The surface this nanobody covers is mostly one helix of its target, a P-II family nitrogen regulator from Kiloniella laminariae, plus a small hydrophobic patch on a neighboring helix. The structures and binding effects described here all come from computation, and none has been measured.

Target: MSDKKQPKLVVIITESVIETTLLTDLEVLGVKGFTISDVRGRGHRGTRAGEWGIDGNIRIEIVCGESLSDQILAFLEQKYYDNYAMITYCSDVSVIRPEKFLG

Starting nanobody: QVQLQESGGGLVQPGGSLRLSCAASGSFFINLIAGWYRQTPGNQRELVATITDDGITFYADSLKGRFTISRENAENTVYLQMNSLKPEDTAIYYCKYAIKSRSGRASSYWGQGTQVTVSS

Structure prediction before any mutation:
């Protein structure tokens, strides 16, 4: 089977102030379901990523197919990464009844 | 290696129109998303518009309605139609492509930029 059958977990950790705008954009991209939580943490201190405060952050989790996961990551880099503190990563996951997530 | 070439910039009077083109050359597997940015001296590059490989578009809020992004996948070319141009649109315009190779590696590539100048 093609790697298009592999479910992905996309995790986005960013500033809570952009929650509404970000979720709207993700729905336009085709994200149908997500889990969001309030989180605390300390950000990266590198030259390209800003440090953001311990409070006022959200974590968004999206289970989806590889094609949508690739588009999400590329979209975030184009629209969000230059203007907001954001960490995004993607991993392979196993889910029950995966056909509902793979499109 | 992927290389991007912007064209279509130039001098135009206020109210005028320009169409920018960005042609990609090189070997790649999937063109995930493309976009246009602009930059004025002393400022950070700002996103103007993006377009996914299946045609979904996003625009900067301040520019919505005057600019239209489109793509021609058979020619690996992305366009920016700019209408009703204003002096504040004067900037260097850059295209950016996000590409996924056959190995699954994603990379972003920038063009060299094309100057757009709007003056009476």
């Amino acid at each position: 089977m093609s790697d298009k059958k592999q479910p992905k977990l996309v995790v986005i950790i960013t500033e809570s102030v952009i929650e509404t705008t970000l979720l709207t954009d993700l729905e336009v991209l085709g994200v149908k379901g997500f889990t969001i939580s309030d989180v605390r943490g300390r950000g990266h201190r590198g030259t390209r990523a800003g440090e953001w405060g311990i409070d006022g952050n959200i974590r968004i989790e999206i289970v989806c197919g590889e094609s949508l996961s690739d588009q999400i990551l590329a979209f975030l880099e184009q629209k969000y990464y230059d203007n907001y503190a954001m960490i995004t990563y993607c991993s392979d996951v196993s889910v029950i009844r995966p056909e509902k997530f793979l499109g | 290696q992927v290389q991007l070439q912007e064209s279509g910039g130039g001098l135009v009077q206020p109210g005028g129109s320009l169409r920018l083109s960005c042609a990609a050359s090189g070997s790649f597997f999937i063109n995930l998303i493309a976009g246009w940015y602009r930059q004025t001296p002393g400022n950070q590059r700002e996103l103007v518009a993006t377009i996914t490989d299946d045609g979904i578009t996003f625009y900067a809020d301040s520019l919505k309605g005057r600019f239209t992004i489109s793509r021609e996948n058979a020619e690996n070319t992305v366009y920016l139609q700019m209408n009703s141009l204003k002096p504040e649109d004067t900037a260097i315009y850059y295209c950016k492509y996000a590409i996924k190779s056959r190995s699954g590696r994603a990379s972003s590539y920038w063009g060299q930029g094309t100057q757009v100048t709007v003056s009476s």

Numbering runs sequentially along each chain, with no antibody scheme. At the start, the binder's CDR1 lies against target Asp70, Ala74, Phe75 and Gln78. CDR2 reaches target Gln71 and the patch around Val28 and Leu29, CDR3 meets the acidic Glu66, Asp70 and Glu77, and the framework touches Gln78 and Lys79. All mutations are in the binder, and each variant is made from and compared with the best design so far, the parent.

The first variant is A106F, at a CDR3 alanine with no steady target contact. Placed in the parent, it shifts predicted binding favorably and is kept. Phe106 rests against target Asp70 and Leu73, so the ring probably covers surface that a methyl group cannot reach.

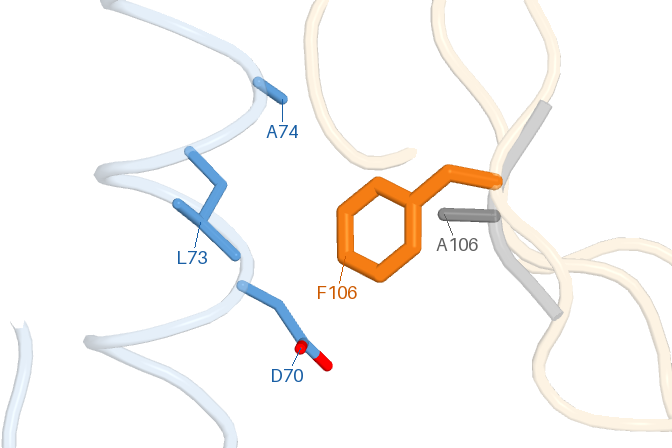
A106F beside target Asp70, Leu73 and Ala74, with the old side chain gray, the new one orange and target residues blue. Dashes in these pictures mark polar contacts in a single prediction; only those that persist from model to model count as bonds in the text.

F106N replaces that ring, which lies on target Asp70 and Leu73, with a small amide. Its predicted affinity trails the parent's, so Phe106 stays. Asn106 only grazes Asp70, and a salt bridge from binder Lys96 to target Glu77 disappears. Together with the alanine result, this suggests that the position benefits from nonpolar bulk.

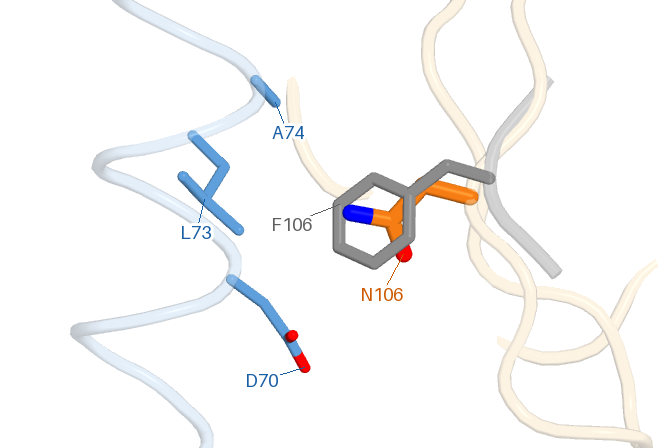
F106N with target Asp70, Leu73 and Ala74.

D54N removes the charge from a CDR2 aspartate that just brushes target Gln71. The binder carrying it roughly matches the parent in modelled binding, and Asp54 stays. Asn54 does hydrogen-bond to Gln71, but such a bond may gain little when it replaces bonds to water.

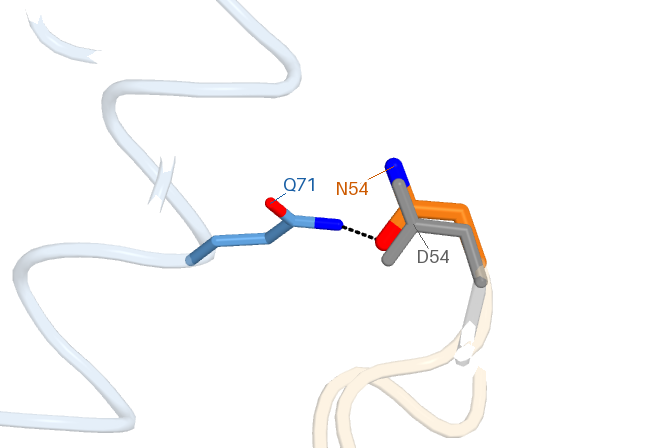
D54N next to target Gln71.

I33V trims a CDR1 isoleucine seated against target Ala74, Phe75 and Gln78. Introduced into the parent, it improves computed binding and is carried forward. Val33 keeps those neighbors and adds a backbone hydrogen bond to Gln78. Binder Tyr37 and Lys96 also gain hydrogen bonds to Gln78, and binder Asp54 gains one to target Gln71. The shorter side chain plausibly lets the nanobody settle closer to the helix.

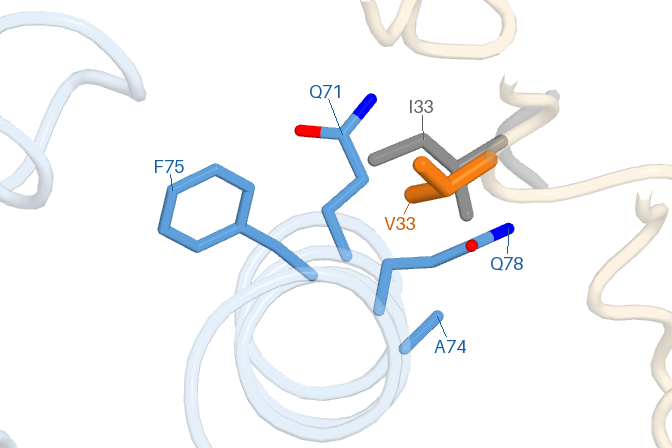
I33V among target Gln71, Ala74, Phe75 and Gln78.

L32Y puts an aromatic ring in place of the adjacent leucine, which touches target Asp70 and Ala74. It is expected to weaken the complex greatly and is dropped. The variant cannot be placed reliably on the target, so there are no new contacts to read. One guess is that tyrosine is too large to fit so near the helix.

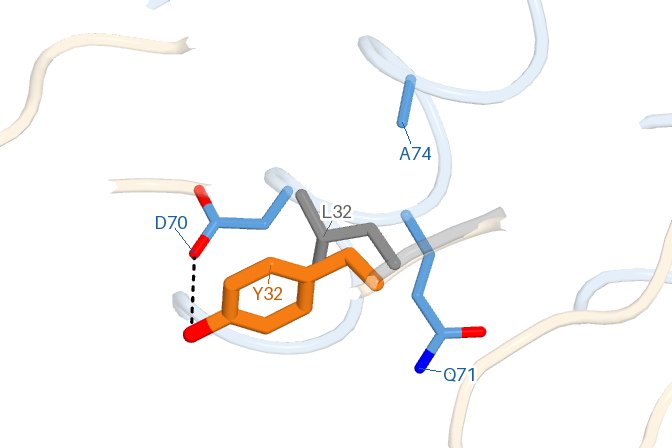
L32Y with target Asp70, Gln71 and Ala74.

D54E+F58G changes two CDR2 residues. In the parent, Asp54 hydrogen-bonds to target Gln71, while Phe58 covers target Asp25, Val28, Leu29 and Phe75. The prediction for the pair is strongly unfavorable, and neither is kept. No dependable binding arrangement emerges. Losing a ring that spans both helices is a plausible cause, but its effect cannot be separated from that of the longer acid.

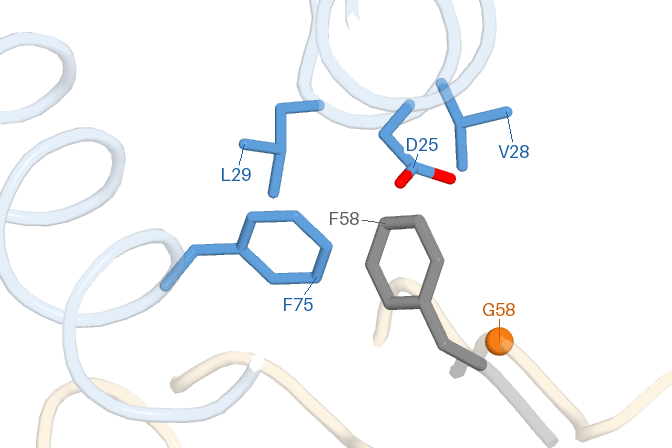
F58G with target Asp25, Val28, Leu29 and Phe75.

K100Y replaces a CDR3 lysine that forms salt bridges with target Glu66 and Asp70 and leans on the latter. In the parent, it shifts predicted binding sharply for the worse, so Lys100 stays. The modelled placement is too uncertain to give contacts. A neutral ring cannot pair with these acids as lysine does, and its bulk may add to the problem.

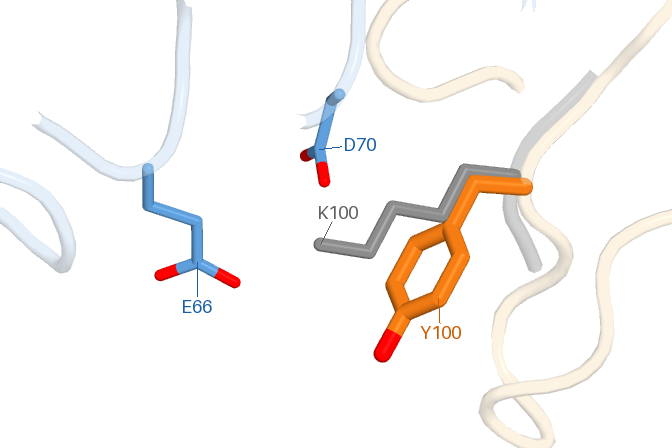
K100Y laid onto the earlier design's pose, with target Glu66 and Asp70.

T50V swaps a hydroxyl for a methyl at a CDR2 threonine that now only skims target Phe75 and Gln78. The computed affinity about equals the parent's, and Thr50 is retained. Val50 sits more fully against Gln78, but the two side chains have nearly the same shape, and polarity seems to matter little here.

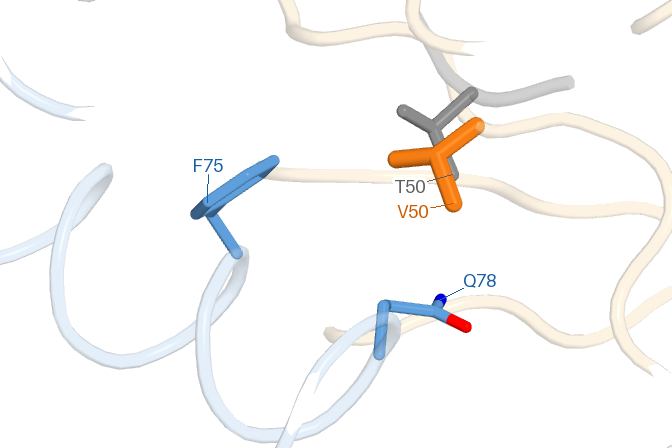
T50V near target Phe75 and Gln78.

D54A removes the carboxylate that hydrogen-bonds to target Gln71. This variant underperforms the parent in predicted binding and is set aside. Ala54 hardly reaches Gln71, although binder Thr52 picks up a hydrogen bond to it. Since asparagine is tolerated in an earlier parent, a short hydrogen-bonding side chain probably matters more than the negative charge.

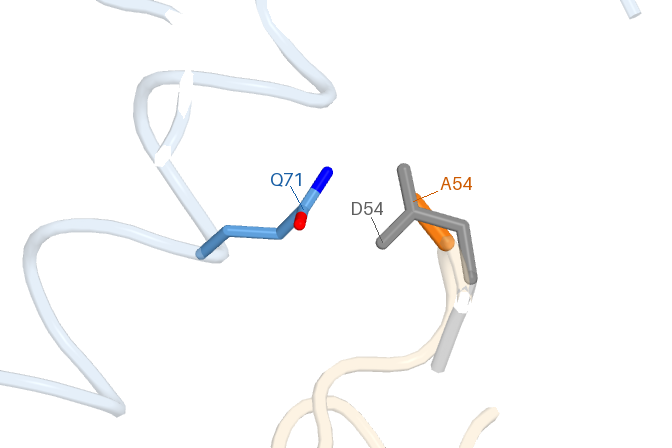
D54A next to target Gln71.

S107A takes the hydroxyl off a CDR3 serine with no lasting target contact. Once introduced, it improves modelled binding and joins the parent. Ala107 has no steady contact either, so the contacts do not explain the gain. An effect on the loop's preferred shape is possible.

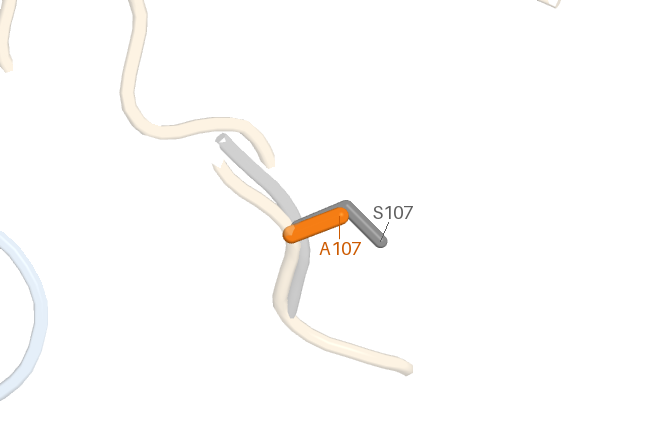
S107A, with no target residue close enough to be drawn.

D53L+A98T alters a CDR2 aspartate that hydrogen-bonds to target Gln71 and a CDR3 alanine that lies against target Ala74 and Gln78. The pair is expected to strengthen the complex, and both are carried forward. Leu53 now rests on Gln71, which gains hydrogen bonds from binder Thr52 and the Asp54 backbone. Thr98 stays against Ala74 and hydrogen-bonds to target Glu77 and Gln78, while binder Gly35 gains a backbone bond to Gln78. Better pairing of these polar groups may explain the gain, but neither mutation can be credited alone.

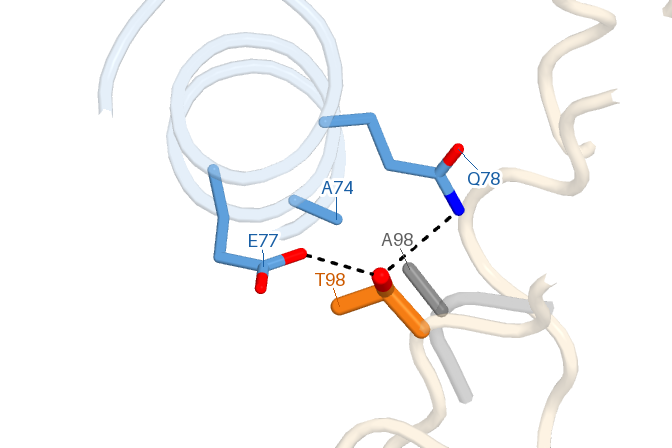
A98T with target Ala74, Glu77 and Gln78.

V33H puts an imidazole where valine touches target Ala74, Phe75 and Gln78 and makes a backbone bond to Gln78. The computed effect is strongly unfavorable, so Val33 stays. His33 keeps these contacts, but binder Gly35 loses its bond to Gln78, and binder Thr52 and Leu53 lose their hold on target Gln71. A larger, more polar residue may push its neighbors off the helix, which also fits valine's advantage over the bulkier isoleucine.

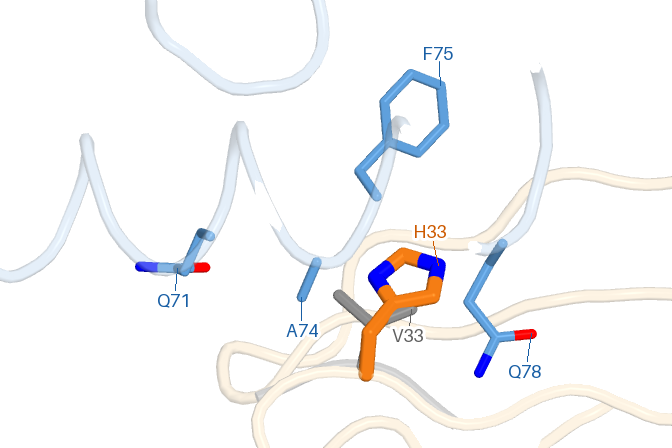
V33H among target Gln71, Ala74, Phe75 and Gln78.

K96T shortens a CDR3 lysine that forms a salt bridge with target Glu77 and lies along Gln78, with a backbone hydrogen bond there too. Placed in the parent, it shifts predicted binding unfavorably and is dropped. Thr96 makes only glancing contact with Gln78, and binder Gly35 and Tyr37 lose hydrogen bonds to that residue. Lysine probably supplies both the charge for Glu77 and the reach to support this network.

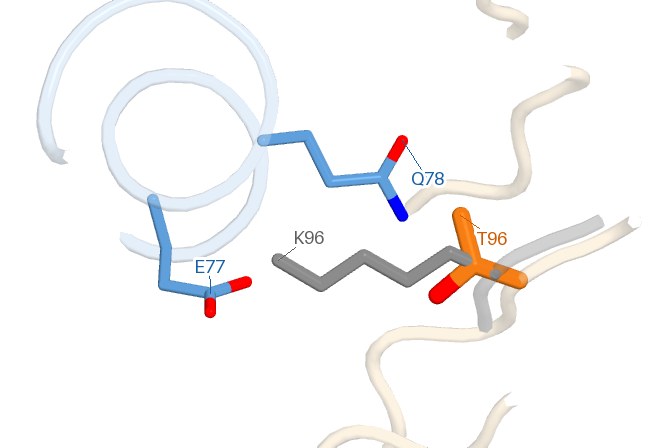
K96T with target Glu77 and Gln78.

K100R keeps a positive charge where lysine pairs with target Glu66 and Asp70. Its predicted affinity is about level with the parent's, so Lys100 remains. Arg100 still touches Asp70 and forms a salt bridge with it, but no longer bridges to Glu66. Set beside the tyrosine result, this suggests that a cation near Asp70 is what counts most.

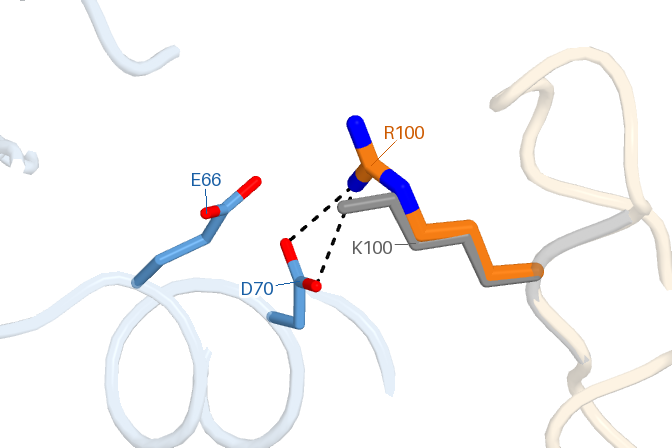
K100R with target Glu66 and Asp70.

G35A adds a methyl to a CDR1 glycine whose backbone hydrogen-bonds to target Gln78. The resulting binder falls short of the parent in modelled binding, and Gly35 stays. Ala35 scarcely meets Gln78, binder Tyr37 and Lys96 lose hydrogen bonds to it, and binder Ile56 comes off target Leu29. There is probably no room for a side chain where Gln78 approaches.

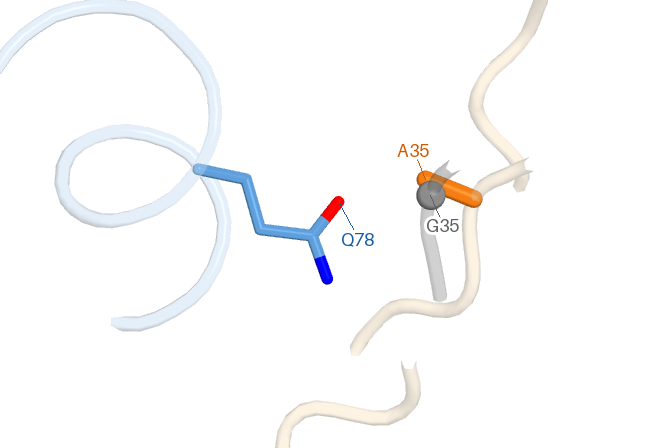
G35A next to target Gln78.

F58Y adds a hydroxyl to the CDR2 ring covering target Asp25, Val28, Leu29 and Phe75. It has essentially no effect on predicted binding, and Phe58 is retained. Tyr58 lies against target Lys79 instead. The new contact may offset the lost ones, which would mean that an aromatic ring has more than one useful placement here.

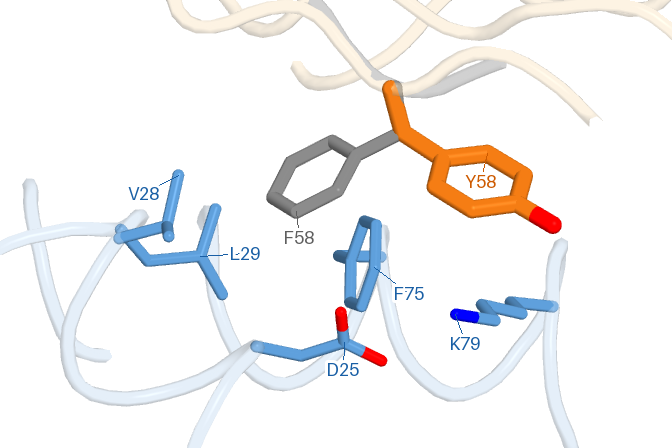
F58Y with target Asp25, Val28, Leu29, Phe75 and Lys79.

The best design overall is I33V+D53L+A98T+A106F+S107A. It is predicted to bind far better than the starting nanobody, and its interface is modelled with confidence.

Final nanobody: QVQLQESGGGLVQPGGSLRLSCAASGSFFINLVAGWYRQTPGNQRELVATITLDGITFYADSLKGRFTISRENAENTVYLQMNSLKPEDTAIYYCKYTIKSRSGRFASYWGQGTQVTVSS

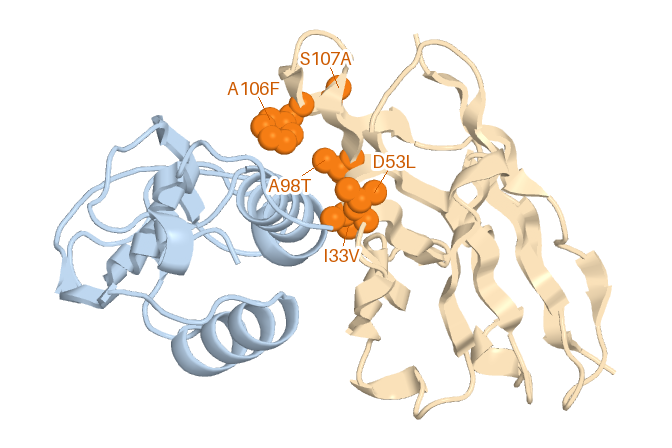
The whole final complex, with the target pale blue, the binder pale orange and side chains that differ from the start as orange spheres.

For this target, the predictions favor a binder that sits close to the main helix and satisfies its polar side chains. Target Gln78 is the hub, held by binder Val33, Gly35, Tyr37, Lys96 and Thr98. Target Gln71 is met by binder Thr52, Leu53 and a short polar residue at 54, though Leu53 and Thr98 are supported only as a pair. The target's acids favor long cations, with binder Lys96 facing Glu77 and lysine or arginine at 100 facing Asp70.

Around that polar core, the models favor nonpolar cover from the binder: leucine at 32, phenylalanine at 106 over target Leu73, and an aromatic ring at 58. Position 50 accepts threonine or valine, and alanine is preferred to serine at 107 for reasons the contacts leave open. The changes to avoid are extra bulk at 32, 33 or 35, loss of the long positive side chain at 96 or 100, alanine at 54, and a small residue at 106.